# Exploring nanobody replacements against a Breznakia endonuclease

The target is an endonuclease from unclassified Breznakia.

Target sequence: MYYIYMIRCSDDSIYTGITNDIDKRMKEHYYKLKQAAKYTKTRDVVSLDALWTAENRSLASKLEYYLKKLSKQEKEVLIKDPLQLPCEEYEYQKDITLEKCLKKEA

Starting nanobody, numbered sequentially like the target: EVQLVESGGGLVQAGGSLGLSCSASGLDVSTYTNGWYRQAPGKQREFVARIDIFGTTNYADTVKGRFTISRDNAKNTVYLQMNSLKPEDTAVYYCSSLFLRTIEYWGQGTLVTVSS

Folding the sequences together gives this model.
Amino acid sequence: MYYIYMIRCSDDSIYTGITNDIDKRMKEHYYKLKQAAKYTKTRDVVSLDALWTAENRSLASKLEYYLKKLSKQEKEVLIKDPLQLPCEEYEYQKDITLEKCLKKEA
Amino acid sequence: EVQLVESGGGLVQAGGSLGLSCSASGLDVSTYTNGWYRQAPGKQREFVARIDIFGTTNYADTVKGRFTISRDNAKNTVYLQMNSLKPEDTAVYYCSSLFLRTIEYWGQGTLVTVSS
Repeated sequence: MYYIYMIRCSDDSIYTGITNDIDKRMKEHYYKLKQAAKYTKTRDVVSLDALWTAENRSLASKLEYYLKKLSKQEKEVLIKDPLQLPCEEYEYQKDITLEKCLKKEA
Repeated sequence: EVQLVESGGGLVQAGGSLGLSCSASGLDVSTYTNGWYRQAPGKQREFVARIDIFGTTNYADTVKGRFTISRDNAKNTVYLQMNSLKPEDTAVYYCSSLFLRTIEYWGQGTLVTVSS
């Protein structure tokens, strides 16, 4: 199972990625660990604004590619109503927050 | 500012072919569901064809096998290839771009006239 996420940074920008371990990946970004993205090493992570799951990496990569093409305004529209995204292959995860990911034991 | 501009309409004989283009500015066609609709005089606007954000296409039963929707992301353009045209295909053809379920843009339309 793969996660597709959008995180909000301190400069109000949105960073999009995929992972098979959302708790580990959020810690990497938030604490700026070695595996964190170049983008989030220079920006503080404020929140996990959207999260979906997909069955495999191929499906996750398709959604990631789509999300990375969105303008900032289009990302904000989606964040306000994530269920607009076609749901057959992607399941929105409303109950997983950055705070919950950071509290989980490594 | 978002603009969708259709082109390629005109007069064509029955059995002929015509290619329509929808050139977009102010949005990226690859992140929208793109569609073609048509409206004949005195009739309601009807669905013709759609291509979604993942490239899946759908067609109205009345045009299946004759019309093909496609998208060129590099040119930011959506196409409708119309083959085996019939007089009943005569209409103003509109392209549309829909962001998910909420934001919809429309072009001005291009007239297609199919003579018998």

Every structure and binding outcome here is a prediction from a modeled interface, not a measurement.

## Asparagine at 28, isoleucine at 31

What happens with asparagine in place of Asp28 and isoleucine in place of Thr31, both in the binder's CDR1 loop?

Prediction: Computed binding goes up, and this candidate becomes the parent sequence. Like threonine, Ile31 hydrogen-bonds through its backbone to target Tyr66 and rests against Tyr66, Lys69 and Leu70. A larger nonpolar side chain may suit that patch, though Asn28, which gives up a faint contact with target Lys69, could also contribute.

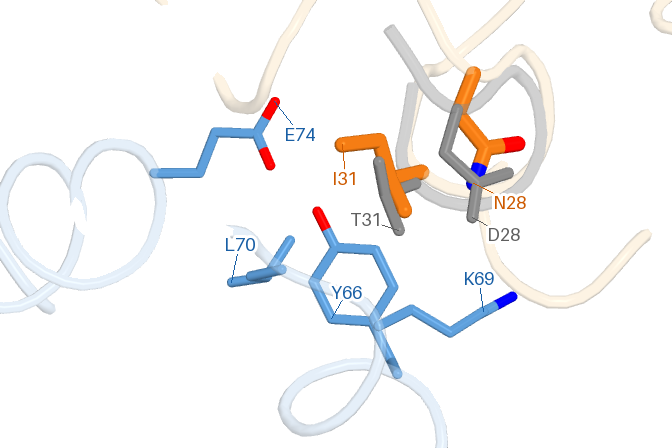
Isoleucine replaces Thr31 and asparagine replaces Asp28, with old side chains gray, new ones orange, and target Tyr66, Lys69, Leu70 and Glu74 blue. These views use one predicted model apiece and draw its polar contacts as dashes; the discussion ignores those that don't recur across predictions.

## Arginine at 102

How does the binder fare with arginine in place of Thr102 in CDR3?

Prediction: It is predicted to bind worse, so threonine stays. A hydrogen bond to target Gln84 gives way to simple packing, and the new positive charge sits near target Lys80, which probably repels it.

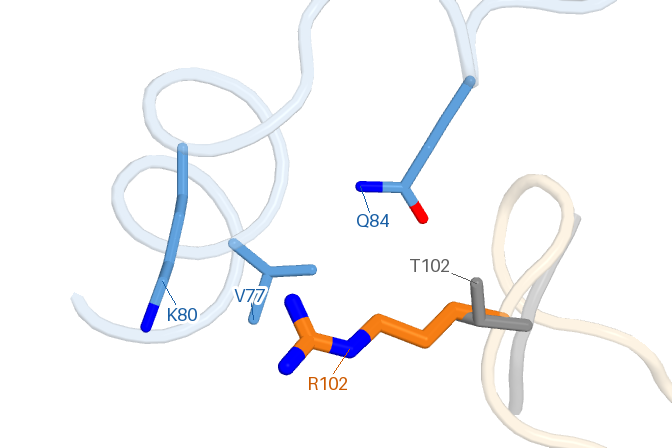
Arginine replaces Thr102 near target Val77, Lys80 and Gln84.

## Asparagine at 54, histidine at 101

What follows from asparagine in place of Phe54 in CDR2 and histidine in place of Arg101 in CDR3?

Prediction: The calculation strongly disfavors the pair, and neither is kept. In the parent sequence, Phe54 lies against target Lys62, Leu63, Cys87 and Tyr90, while Arg101 hydrogen-bonds to the target backbone at Gln84 and Leu85. Losing either anchor could matter, but the candidate cannot be placed reliably.

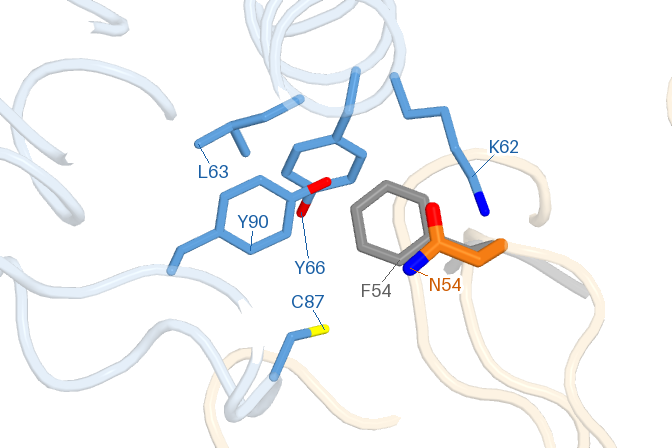
Asparagine replaces Phe54, overlaid on the earlier pose beside target Lys62, Leu63, Cys87 and Tyr90.

## Valine at 54, arginine at 99

What if the binder has valine in place of Phe54 and arginine in place of Phe99?

Prediction: The predicted effect is negative, and both phenylalanines remain. Val54 trades target Leu63 for Leu59. Phe99 touches target Leu70, Glu74 and Val77, whereas Arg99 loses Val77 but forms a salt bridge with Glu74 and hydrogen bonds to Tyr66 and Lys69. The binder shifts, and its Ile31 parts from target Tyr66. The new polar contacts apparently cannot repay these losses.

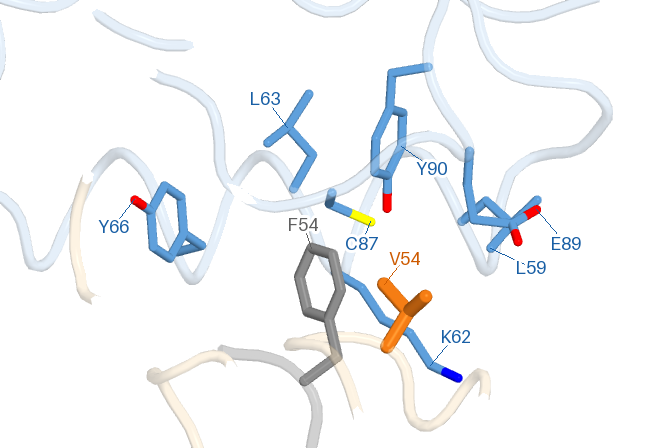
Valine replaces Phe54 near target Leu59, Lys62, Cys87 and Tyr90.

## Tryptophan at 100, lysine at 101

How does CDR3 respond to tryptophan in place of Leu100 and lysine in place of Arg101?

Prediction: Computed binding falls sharply, leaving the parent sequence unchanged. Leu100 sits against target Leu78 and Gln84, and Arg101 bonds to the nearby target backbone. Tryptophan may be too bulky here, but no dependable arrangement emerges to show which replacement is responsible.

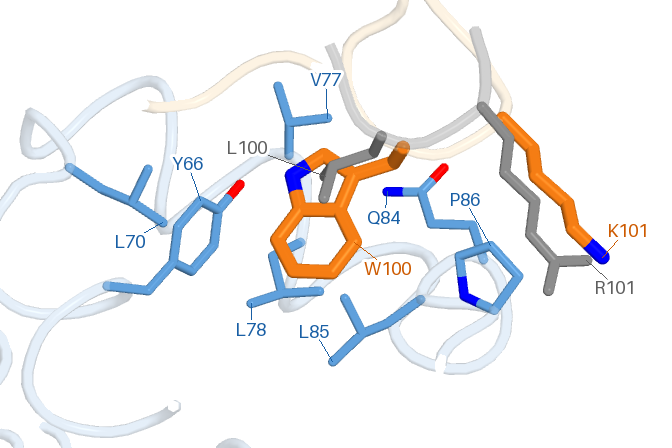
Tryptophan replaces Leu100 and lysine replaces Arg101, with target Leu78, Gln84 and Leu85.

## Valine at 31, lysine at 101

What comes of valine in place of the binder's Ile31 and lysine in place of its Arg101?

Prediction: Computed binding is about level, and the parent sequence stands. Val31 preserves isoleucine's contacts. Lys101 still touches target Gln84, bonding to the backbone of Leu83 instead of Gln84 and Leu85. This tolerance for lysine suggests that tryptophan is the larger problem in the previous candidate.

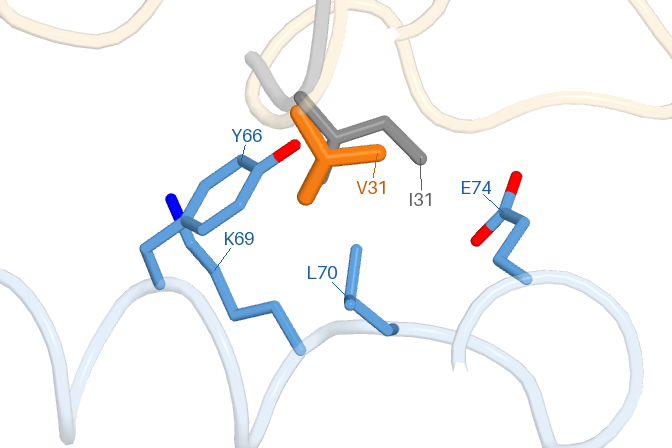
Valine replaces Ile31 beside target Tyr66, Lys69 and Leu70.

## Tyrosine at 54

What does tyrosine in place of Phe54 do in CDR2?

Prediction: It is predicted to destabilize the complex greatly and is dropped. Tyrosine adds only a hydroxyl, yet no trustworthy pose results. The ring's site among target Lys62, Leu63, Cys87 and Tyr90 may lack room or a hydrogen-bond partner for that group.

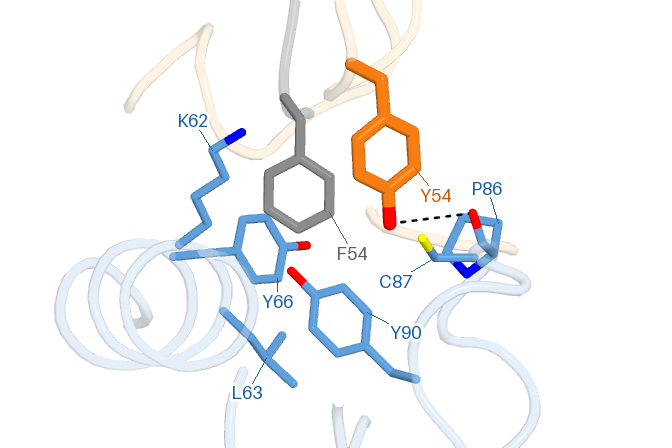
Tyrosine replaces Phe54, with target Lys62, Leu63, Cys87 and Tyr90.

## Asparagine at 32, glycine at 56

What happens with asparagine in place of Tyr32 in CDR1 and glycine in place of Thr56 in CDR2?

Prediction: The calculation strongly favors this candidate, and both replacements carry forward. Neither position holds a steady target contact in the parent sequence or the candidate, so direct contacts do not explain the gain. Elsewhere, binder Leu100 reaches target Tyr66, binder Arg101 pairs backbone to backbone with target Gln84, and binder Ser30 now uses its backbone to bond with target Lys69. The loops may settle differently.

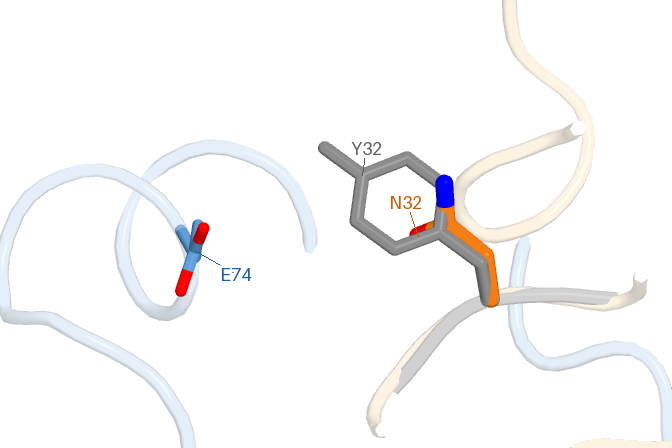
Asparagine replaces Tyr32, with target Glu74.

## Glutamine at 31, leucine at 53

How does the binder fare with glutamine in place of Ile31 and leucine in place of Ile53?

Prediction: It is predicted to bind far worse, and both isoleucines stay. Both lean on target Tyr66, with Ile53 also meeting target Cys87. The candidate's placement is uncertain, but glutamine's polarity or leucine's different branching could disturb this packing.

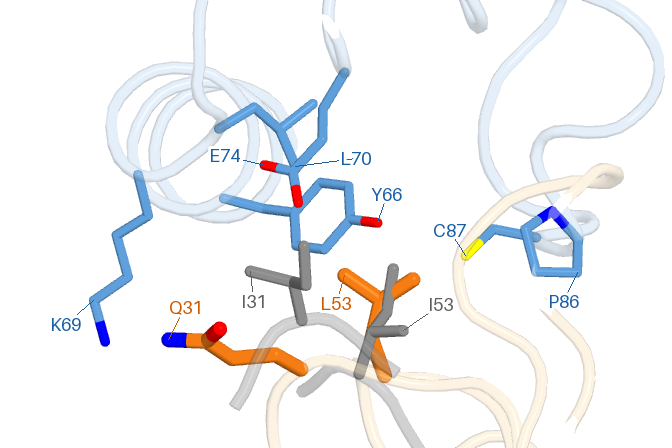
Glutamine replaces Ile31 and leucine replaces Ile53, with target Tyr66, Leu70 and Cys87.

## Isoleucine at 29, threonine at 31

What if CDR1 carries isoleucine in place of Val29 and threonine in place of Ile31?

Prediction: Computed binding goes down, so neither is adopted. Position 29 has no lasting target contact either way. Thr31 keeps most of isoleucine's contacts but loses target Glu74, while binder Leu100 leaves target Tyr66. This fits a nonpolar preference at 31 without isolating it.

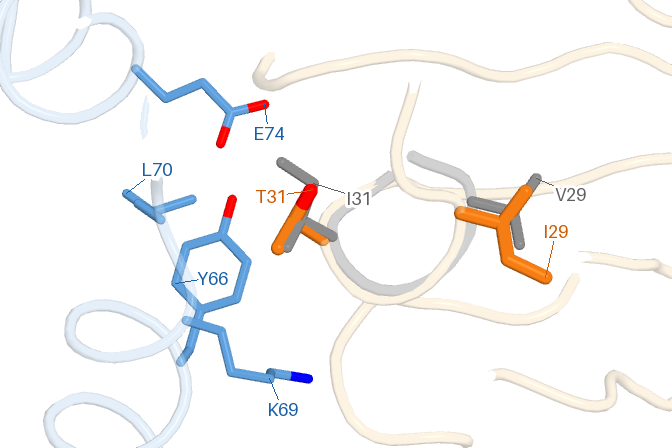
Threonine replaces Ile31 and isoleucine replaces Val29, with target Tyr66, Lys69, Leu70 and Glu74.

## Tryptophan at 101

What is the effect of tryptophan in place of Arg101 in CDR3?

Prediction: The predicted effect is strongly negative, and arginine remains. Arg101 hydrogen-bonds to the target backbone at Leu83 and Gln84 and lies along Gln84 and Pro86. A rigid ring probably cannot follow this stretch as arginine or lysine can, although the candidate yields no reliable structure to check.

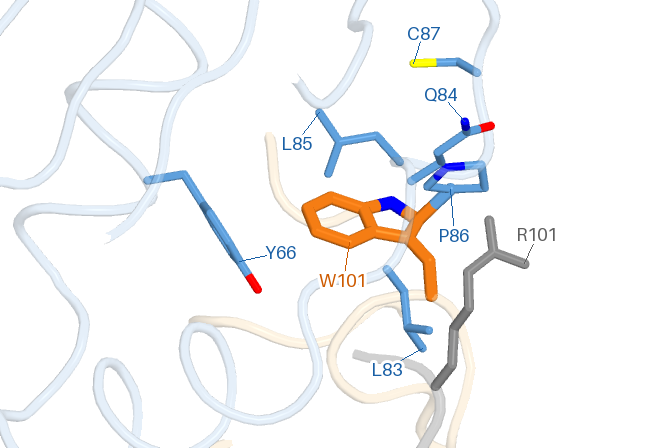
Tryptophan replaces Arg101, with target Leu83, Gln84 and Pro86.

## Leucine at 99, valine at 102

How does CDR3 take leucine in place of Phe99 and valine in place of Thr102?

Prediction: The pair is heavily disfavored by the calculation and set aside. Where Phe99 covers target Leu70, Glu74 and Val77, Leu99 only grazes Glu74. Val102 meets target Gln84 more fully than threonine does, but binder Ser30 loses its bond to target Lys69. Lost aromatic packing is a plausible cause.

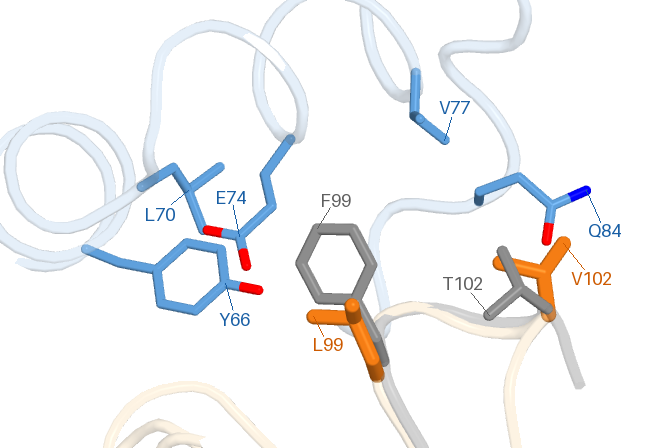
Leucine replaces Phe99 and valine replaces Thr102, with target Leu70, Glu74, Val77 and Gln84.

## Arginine at 53

What follows from arginine in place of Ile53 in CDR2?

Prediction: Computed binding drops steeply, so isoleucine is retained. No convincing bound arrangement appears. Ile53 nestles against target Tyr66 and Cys87, a largely nonpolar surface that is probably ill suited to a long, charged side chain.

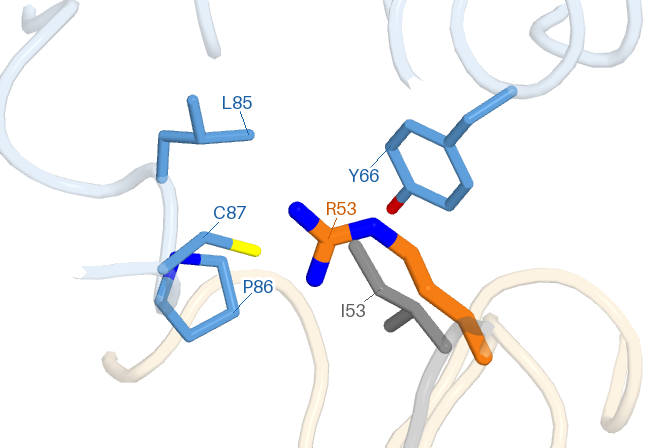
Arginine replaces Ile53, overlaid on the earlier pose beside target Tyr66 and Cys87.

## Arginine at 98

What follows from arginine in place of Leu98 in CDR3?

Prediction: This replacement is predicted to stabilize the complex and joins the parent sequence. Neither side chain steadily touches the target, but binder Arg101 and Thr102 gain hydrogen bonds from their backbones to target Gln84. The benefit may come indirectly, through the loop's shape.

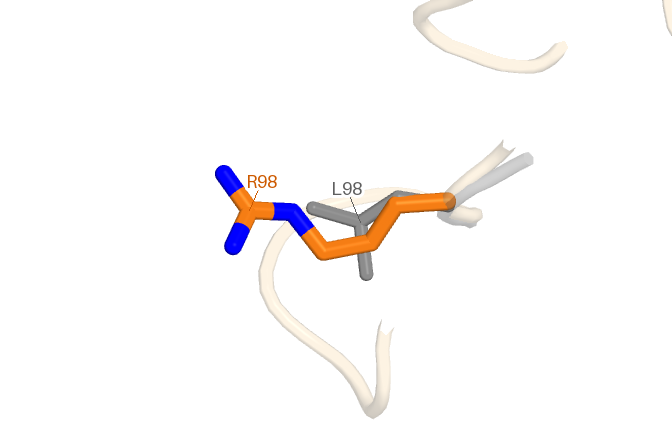
Arginine replaces Leu98, with no target residue close enough to draw.

## Leucine at 99

What does leucine in place of the binder's Phe99 do alone?

Prediction: The candidate is predicted to bind much worse and is discarded. Leu99 touches target Glu74 but loses Leu70 and Val77, and binder Ile31 slips off Glu74. With the replacement isolated, it appears that being nonpolar is not enough and that the ring's breadth matters.

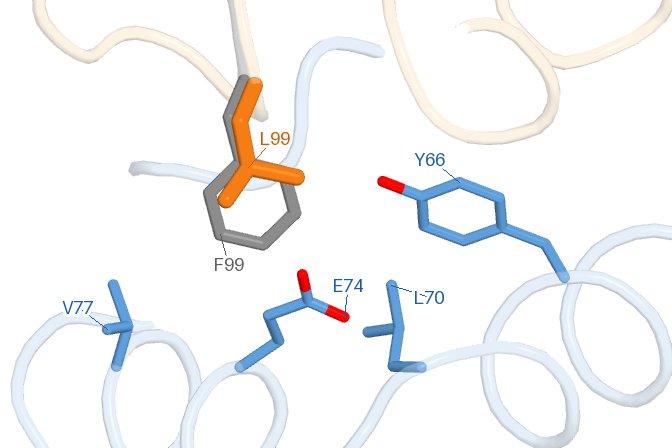
Leucine replaces Phe99 near target Leu70, Glu74 and Val77.

## Leucine at 53 and 99

What if the binder combines leucine in place of Ile53 with leucine in place of Phe99?

Prediction: The calculation strongly disfavors this combination, and the parent sequence stands. Ile53's packing against target Tyr66 and Cys87 is at stake, as is Phe99's against Leu70, Glu74 and Val77, but the new contacts cannot be modeled with confidence. Because Leu99 is so costly alone, Leu53's share is unclear.

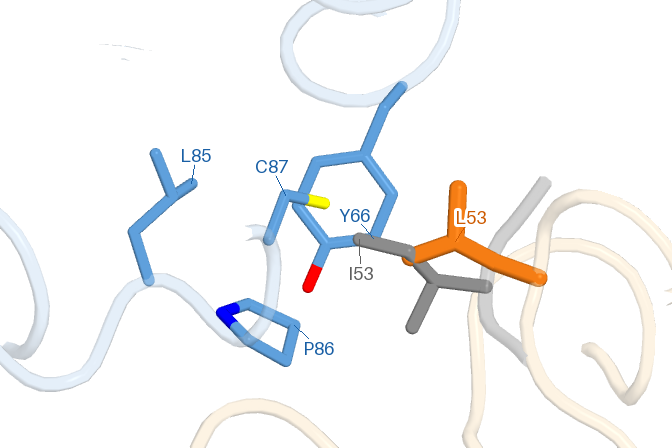
Leucine replaces Ile53, with target Tyr66, Pro86 and Cys87.

## What the predictions favor

The best design carries Asn28, Ile31, Asn32, Gly56 and Arg98. Its interface is confidently modeled, and it is predicted to bind far better than the starting nanobody.

Final sequence: EVQLVESGGGLVQAGGSLGLSCSASGLNVSINTNGWYRQAPGKQREFVARIDIFGGTNYADTVKGRFTISRDNAKNTVYLQMNSLKPEDTAVYYCSSRFLRTIEYWGQGTLVTVSS

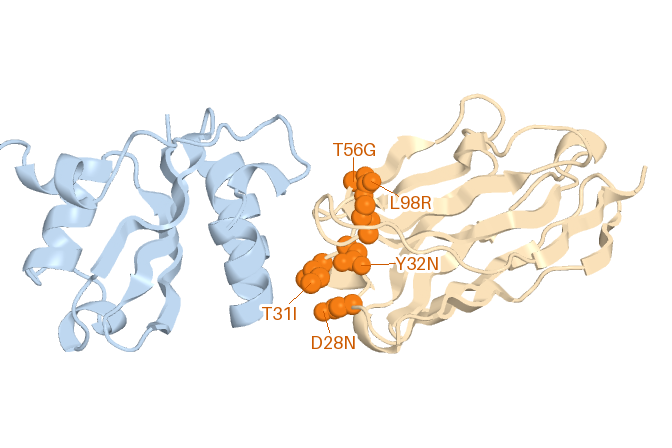
The final complex shows the target in pale blue, the binder in pale orange, and side chains changed from the start as orange spheres.

The predictions favor closely fitted nonpolar side chains: isoleucine or valine at binder position 31 and isoleucine at 53 against target Tyr66, phenylalanine at 54 against target Leu63 and Tyr90, phenylalanine at 99 across target Leu70 and Val77, and leucine at 100 beside target Leu78. Hydrogen bonds complete the interface, from binder Ser30 to target Lys69 and from binder Arg101 and Thr102 around target Gln84, with lysine apparently tolerated at 101. Away from direct contact, the binder benefits from Arg98 and from Asn32 paired with Gly56.

The predictions disfavor a hydroxyl on the binder's Phe54, leucine at 99, arginine at 53 or 102, and tryptophan at 101 and probably at 100.